The target was a ferroxidase from Tremellomycetes, or possibly one domain of it: MTTEEYERVSERDMDTLHENLEILCEDFGQGDWEVEYSSGVMNLTIPSHGTYVINKQPPNQQIWISSPVSGPSRFDYVGSEEEGRWVHHRRPEVKLGELLDSEMREILSSEGVDGKEWAGTGLR

The starting binder was a 121-residue nanobody (VHH): QVQLVESGGGLVQAGGSLRLSCAASGYTSSIVSIGWFRQAPGKEREGVAAMFLLGGVALYADSVKGRFTISRDKGKNTVYLQMDSLKPEDTATYYCAAEELLSPGDFEEQWGQGTQVTVSS

The site comprised the target's Pro68–Arg74 stretch, a basic patch at His88, Arg90 and Arg91 running on to Val94, and a helix bearing Leu99. Numbering is sequential along each chain, not by an antibody scheme. All structures and binding changes described here were predicted computationally, not measured.

## Variant 1: positions 33, 35, 50 and 52

The binder received glycine in place of Ser33, glutamate in place of Gly35, proline in place of Ala50 and methionine in place of Phe52. Ser33 had hydrogen-bonded to the target's Arg91, which Gly35 grazed and Ala50 rested against. Ala50 also bonded through its backbone to Glu93, while Phe52 lay against Ser70, His88, Val94 and Leu99.

The variant came out far behind in the prediction, with no reliable docking. Proline cannot donate a backbone hydrogen bond and methionine lacks a ring, but no single mutation could be blamed.

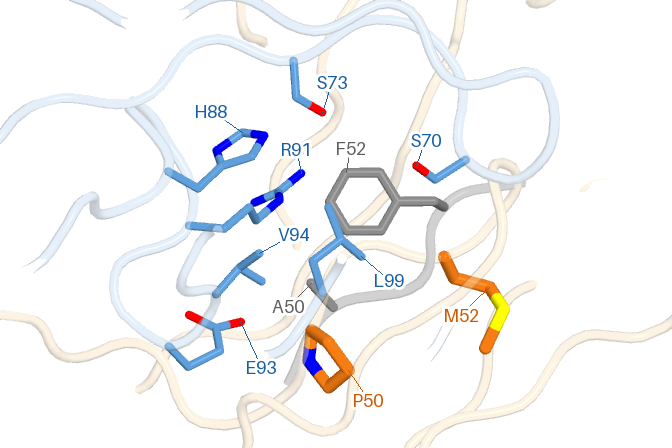
Methionine in place of Phe52 and proline in place of Ala50, overlaid on the earlier pose near target His88, Arg91 and Leu99, with old side chains gray, new ones orange and target residues blue. These views use one predicted model apiece and draw its polar contacts as dashes; the text goes by what most predictions agree on, which may be fewer bonds.

## Variant 2: position 55

CDR2 took serine in place of Gly55, which had formed a main-chain hydrogen bond with the target's Val69.

The modelled interaction became much weaker. Serine merely leaned on Val69, and the binder's Glu99 lost its salt bridge to the target's Arg74. This turn may need a backbone shape that only glycine adopts easily.

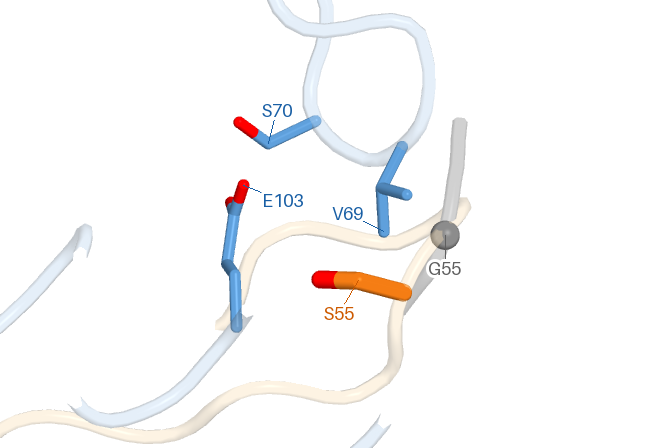
Serine in place of Gly55, with target Val69, Ser70 and Glu103.

## Variant 3: positions 33, 52 and 107

Here the binder had aspartate in place of Ser33, serine in place of Phe52 and leucine in place of Phe107. Besides the Arg91 partner and the CDR2 ring, this altered a CDR3 ring that had covered the target's Pro72 and Arg74.

It ranked far lower and could not be placed with confidence. Removing two aromatic rings plausibly cost too much buried surface, though the aspartate may have contributed.

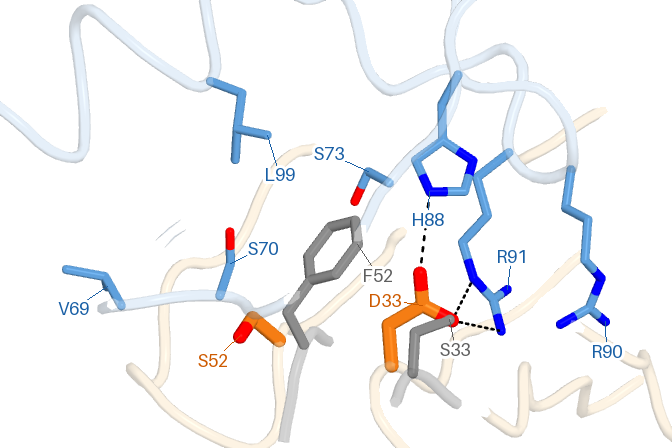
Serine in place of Phe52 and aspartate in place of Ser33, near target Ser70, His88, Arg91 and Leu99.

## Variant 4: positions 33, 35, 107 and 109

This binder carried tyrosine in place of Ser33, Gly35 and Glu109, and glutamate in place of Phe107. The first two had faced the target's Arg91, Glu109 had paired with Arg90, and Phe107 had contacted Pro72 and Arg74.

It underperformed badly in silico, leaving no trustworthy pose. Two large rings may have crowded Arg91, although the CDR3 mutations also removed useful chemistry.

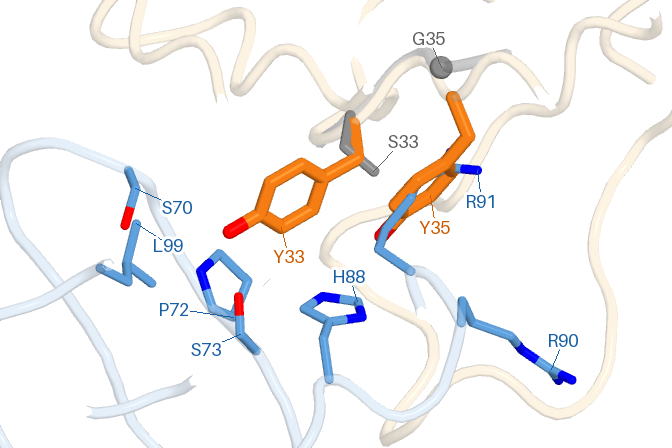
Tyrosine in place of Ser33 and Gly35, overlaid on the earlier pose near target His88, Arg90 and Arg91.

## Variant 5: positions 33, 59 and 99

The binder's mutations were glutamate in place of Ser33, isoleucine in place of Leu59 and glutamine in place of Glu99. Ser33 had held the target's Arg91, Leu59 had touched Val94 and Leu99, and Glu99 had paired with Arg74 while lying along Arg90.

Together they were expected to reduce affinity sharply, and the docking was uncertain. Neutral glutamine cannot form a salt bridge, but that was only one possible cause.

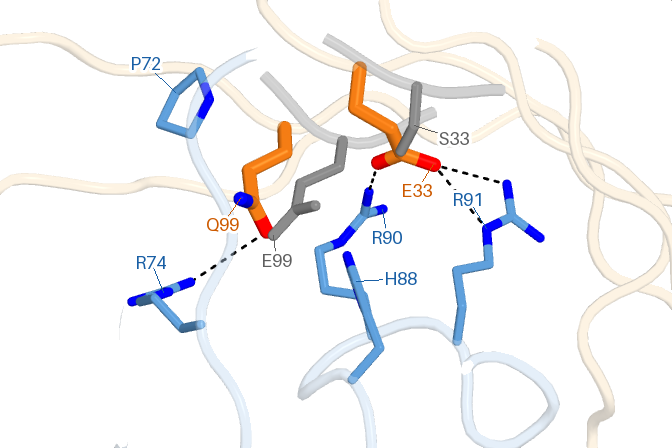
Glutamine in place of Glu99 and glutamate in place of Ser33, near target Arg74, Arg90 and Arg91.

## Variant 6: position 33

Glutamate in place of the binder's Ser33, the hydrogen-bonding partner of the target's Arg91, now appeared alone.

This too ranked far lower, without a dependable pose, so glutamate alone could account for variant 5's result. An acid facing arginine looks attractive, but this one may have been too long or too costly to bury. The starting design remained the current lead.

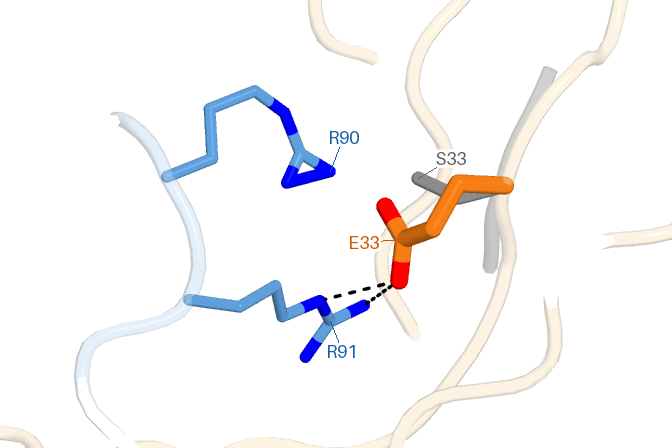
Glutamate in place of Ser33, with target Arg90 and Arg91.

## Variant 7: position 33

The binder took asparagine in place of Ser33, whose side chain and backbone had both bonded to the target's Arg91.

The variant came out ahead in the prediction and became the current lead. Asparagine kept a side-chain hydrogen bond to Arg91, though the backbone bond went. Elsewhere, the binder's Phe37 reached Arg91, its Leu54 reached Pro68, and its Glu99 added a salt bridge to Arg90. A compact, neutral polar group seemed to suit this position.

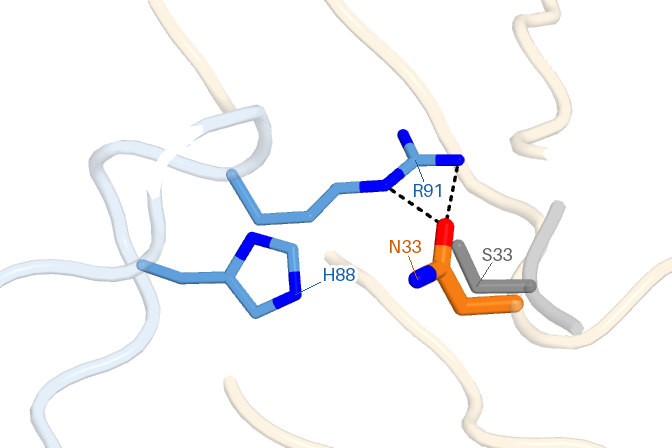
Asparagine in place of Ser33, with target His88 and Arg91.

## Variant 8: position 97

CDR3 received lysine in place of Ala97, whose backbone had hydrogen-bonded to the target's Arg91.

The modelled interaction weakened. Lysine kept that bond and added one to the backbone of Arg90, but the binder lost its contacts from Val32 to Pro72, Phe37 to Arg91 and Ala49 to Glu93. A long cation beside two arginines probably unsettled the fit.

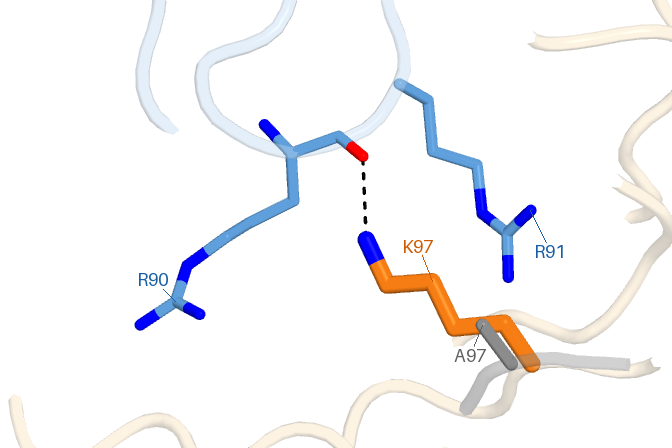
Lysine in place of Ala97, with target Arg90 and Arg91.

## Variant 9: positions 54, 55, 99 and 101

The binder combined glutamate in place of Leu54, phenylalanine in place of Gly55, aspartate in place of Glu99 and isoleucine in place of Leu101. The two CDR2 residues had engaged the target's Pro68–Val69 segment, Glu99 had bridged Arg74 and Arg90, and Leu101 had touched Pro72.

The combination fell far behind in the prediction. Phe55 found contacts with the target's His49, Glu106 and Ile107 but lacked the main-chain bond to Val69. The shorter Asp99 held Arg90 and missed Arg74, while Glu54 lost Pro68. Both losses, the glycine and the Arg74 bridge, echoed variant 2 and may have mattered again.

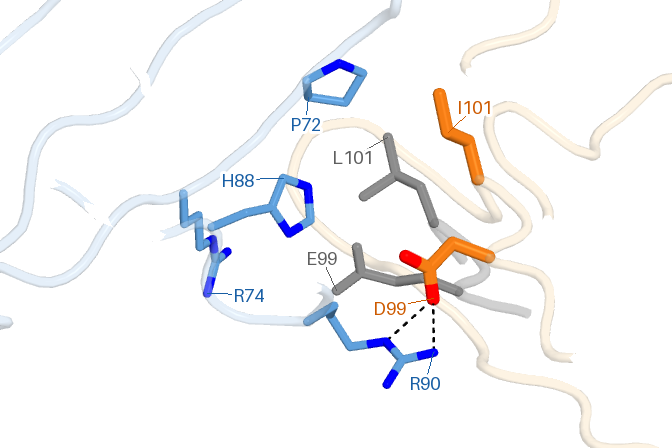
Aspartate in place of Glu99 and isoleucine in place of Leu101, near target Pro72, Arg74 and Arg90.

## Variant 10: positions 34, 50 and 54

This binder had leucine in place of Ile34, glycine in place of Ala50 and phenylalanine in place of Leu54. Ile34 had only brushed the target's Arg91, Ala50 had sat against it, and Leu54 had covered Pro68 and Val69.

A large drop in affinity was predicted. Gly50 lost the Arg91 contact, Phe54 shifted to Ser70 and Gly71, and the binder's Ala49 no longer bonded to Glu93. Either CDR2 mutation could have loosened the fit.

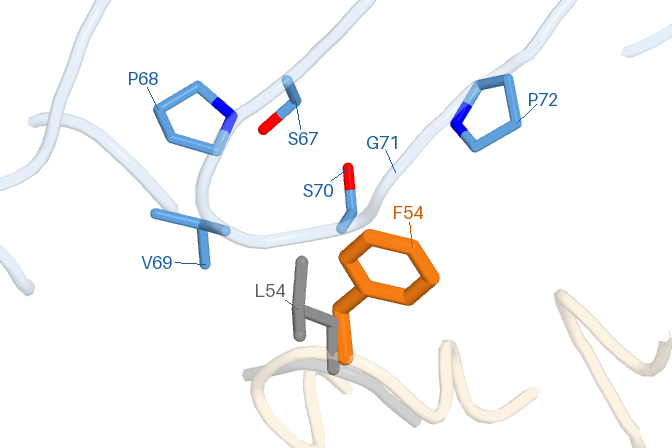
Phenylalanine in place of Leu54, beside the target's Ser67–Pro72 segment.

## Variant 11: positions 34, 54 and 107

Leucine in place of the binder's Ile34, at the fringe of the target's Arg91, returned with lysine in place of Leu54 and tryptophan in place of Phe107. Leu54 had contacted Pro68 and Val69, and Phe107 had contacted Pro72 and Arg74.

This variant outperformed the current lead in silico and replaced it. All three residues kept their predecessors' partners, and the binder's Glu99 lost its bridge to Arg90, so the contacts did not explain the gain.

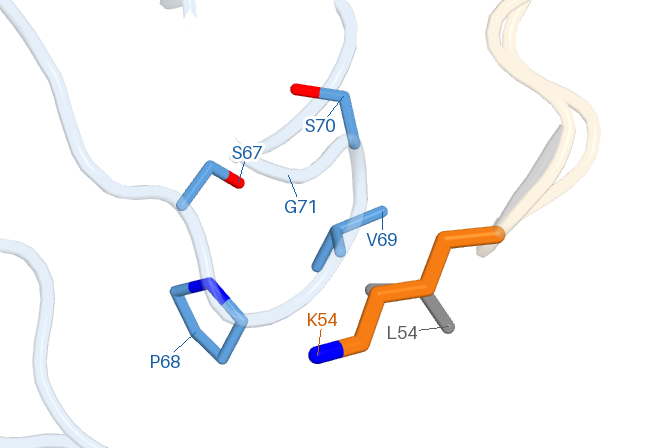
Lysine in place of Leu54, beside the target's Ser67–Gly71 segment.

## Variant 12: positions 57, 59, 101 and 105

The binder received arginine in place of Val57, phenylalanine in place of Leu59, tyrosine in place of Leu101 and aspartate in place of Gly105. Val57 had by now only skimmed the target's helix and Val69–Ser70 loop. Leu59 had touched Val94, Glu98 and Leu99, Leu101 had met Pro72, and Gly105 had no lasting partner.

The modelled interaction grew stronger, making this the current lead. Arg57 hydrogen-bonded to Ser102 and formed a salt bridge with Glu106, Phe59 spread over Glu93, Val94 and Leu99, Tyr101 stayed on Pro72, and Asp105 remained free. The binder's Lys54 bonded to the backbone of Pro68, while Gly55 lost its Val69 bond, which was evidently dispensable here. Reaching the acidic helix was a plausible benefit, but no mutation was isolated.

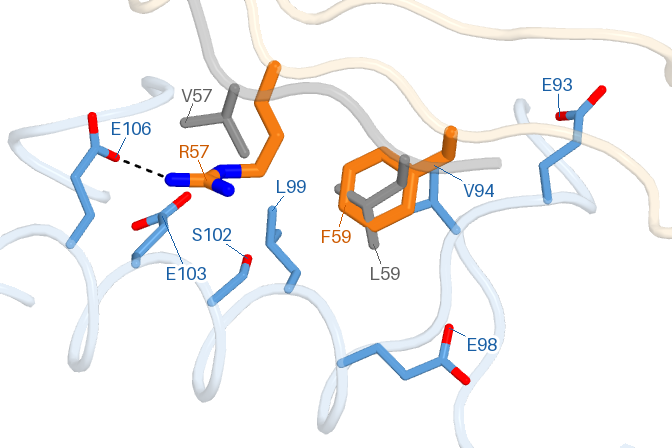
Phenylalanine in place of Leu59 and arginine in place of Val57, near target Val94, Leu99, Ser102 and Glu106.

## Variant 13: position 107

The binder reverted to phenylalanine in place of Trp107, which had spanned the target's Pro72, Ser73 and Arg74.

It ranked about level, and the current lead kept tryptophan. Phenylalanine lost Ser73 but held the other two, and the binder's Glu99 regained its Arg90 bridge. Either ring seemed sufficient, casting doubt on tryptophan as the source of variant 11's gain.

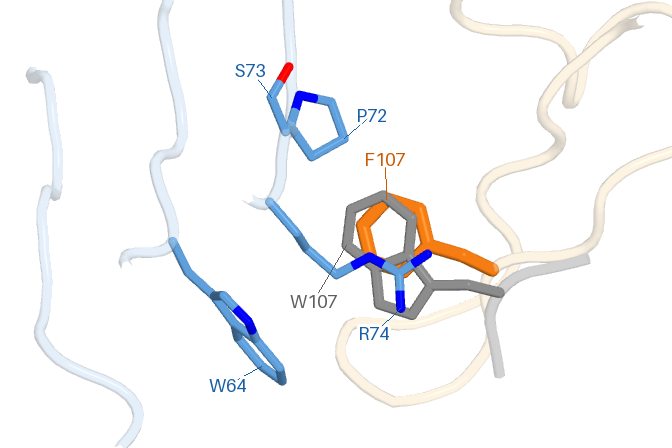
Phenylalanine in place of Trp107, with target Trp64, Pro72, Ser73 and Arg74.

## Variant 14: positions 35, 57, 59 and 104

This binder carried leucine in place of Gly35, glycine in place of Arg57, alanine in place of Phe59 and asparagine in place of Pro104. Arg57 had held the target's Ser102 and Glu106, and Phe59 had covered Glu93, Val94 and Leu99. Gly35 and Pro104 had grazed Arg91 and Trp64, respectively.

It underperformed severely in silico, with no credible docking. Stripping two large CDR2 side chains probably hurt, and leucine may have crowded Arg91.

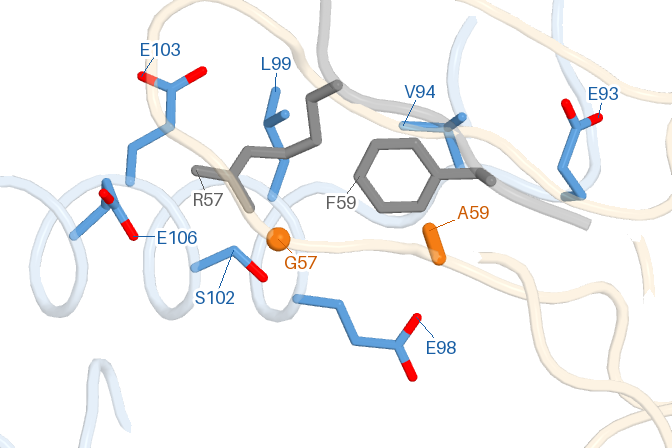
Alanine in place of Phe59 and glycine in place of Arg57, near target Val94, Leu99, Ser102 and Glu106.

## Variant 15: positions 57, 107 and 109

The binder took serine in place of Arg57, aspartate in place of Trp107 and tryptophan in place of Glu109. Arg57 had gripped the target's helix, Trp107 had covered Pro72–Arg74, and Glu109 had lain along Arg90 while pairing with Arg91.

These mutations were expected to reduce affinity greatly. Ser57 had no stable partner, and Trp109 rested on Arg90 and Arg91 without a charge to pair with them. Asp107 formed salt bridges with Arg74 and Arg90 but left Pro72, and the binder's Glu99 switched from Arg74 to Arg90. The new ion pairs apparently could not repay these losses.

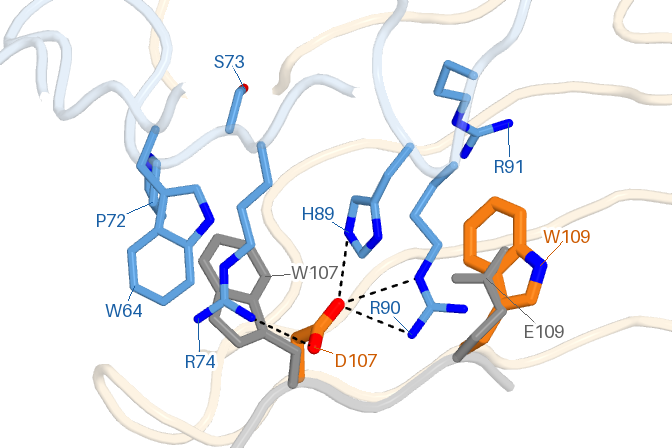
Aspartate in place of Trp107 and tryptophan in place of Glu109, near target Pro72, Arg74, Arg90 and Arg91.

## What the target wants

Variant 12 was the best overall, ranking far above the start with a confidently predicted interface: QVQLVESGGGLVQAGGSLRLSCAASGYTSSIVNLGWFRQAPGKEREGVAAMFLKGGRAFYADSVKGRFTISRDKGKNTVYLQMDSLKPEDTATYYCAAEEYLSPDDWEEQWGQGTQVTVSS

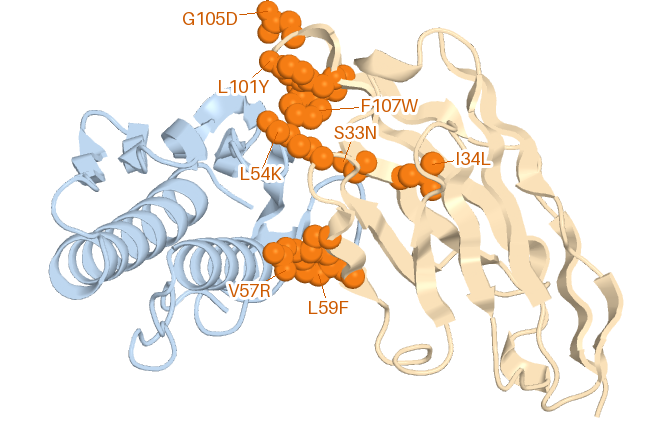
The final complex, with the target pale blue, the binder pale orange and side chains that differ from the start as orange spheres.

The predictions favored a compact, neutral hydrogen-bonding residue at binder position 33, preferably asparagine, facing the target's Arg91. They also favored glycine at 55, alanine over lysine at 97, and phenylalanine or tryptophan at 107 against Pro72 and Arg74.

With less certainty, since these positions changed only in groups, they favored aromatic rings at binder positions 52 and 59 over the target's Val94 and Leu99, arginine at 57 toward Ser102 and Glu106, and glutamates at 99 and 109 toward the arginines. Small residues at 35 and 50, lysine at 54 and tyrosine at 101 completed the best design.

What the predictions discouraged was bulk or charge crowded around Arg91 at binder positions 33, 35 and 97, replacing Gly55, and trading aromatic packing for small or acidic side chains.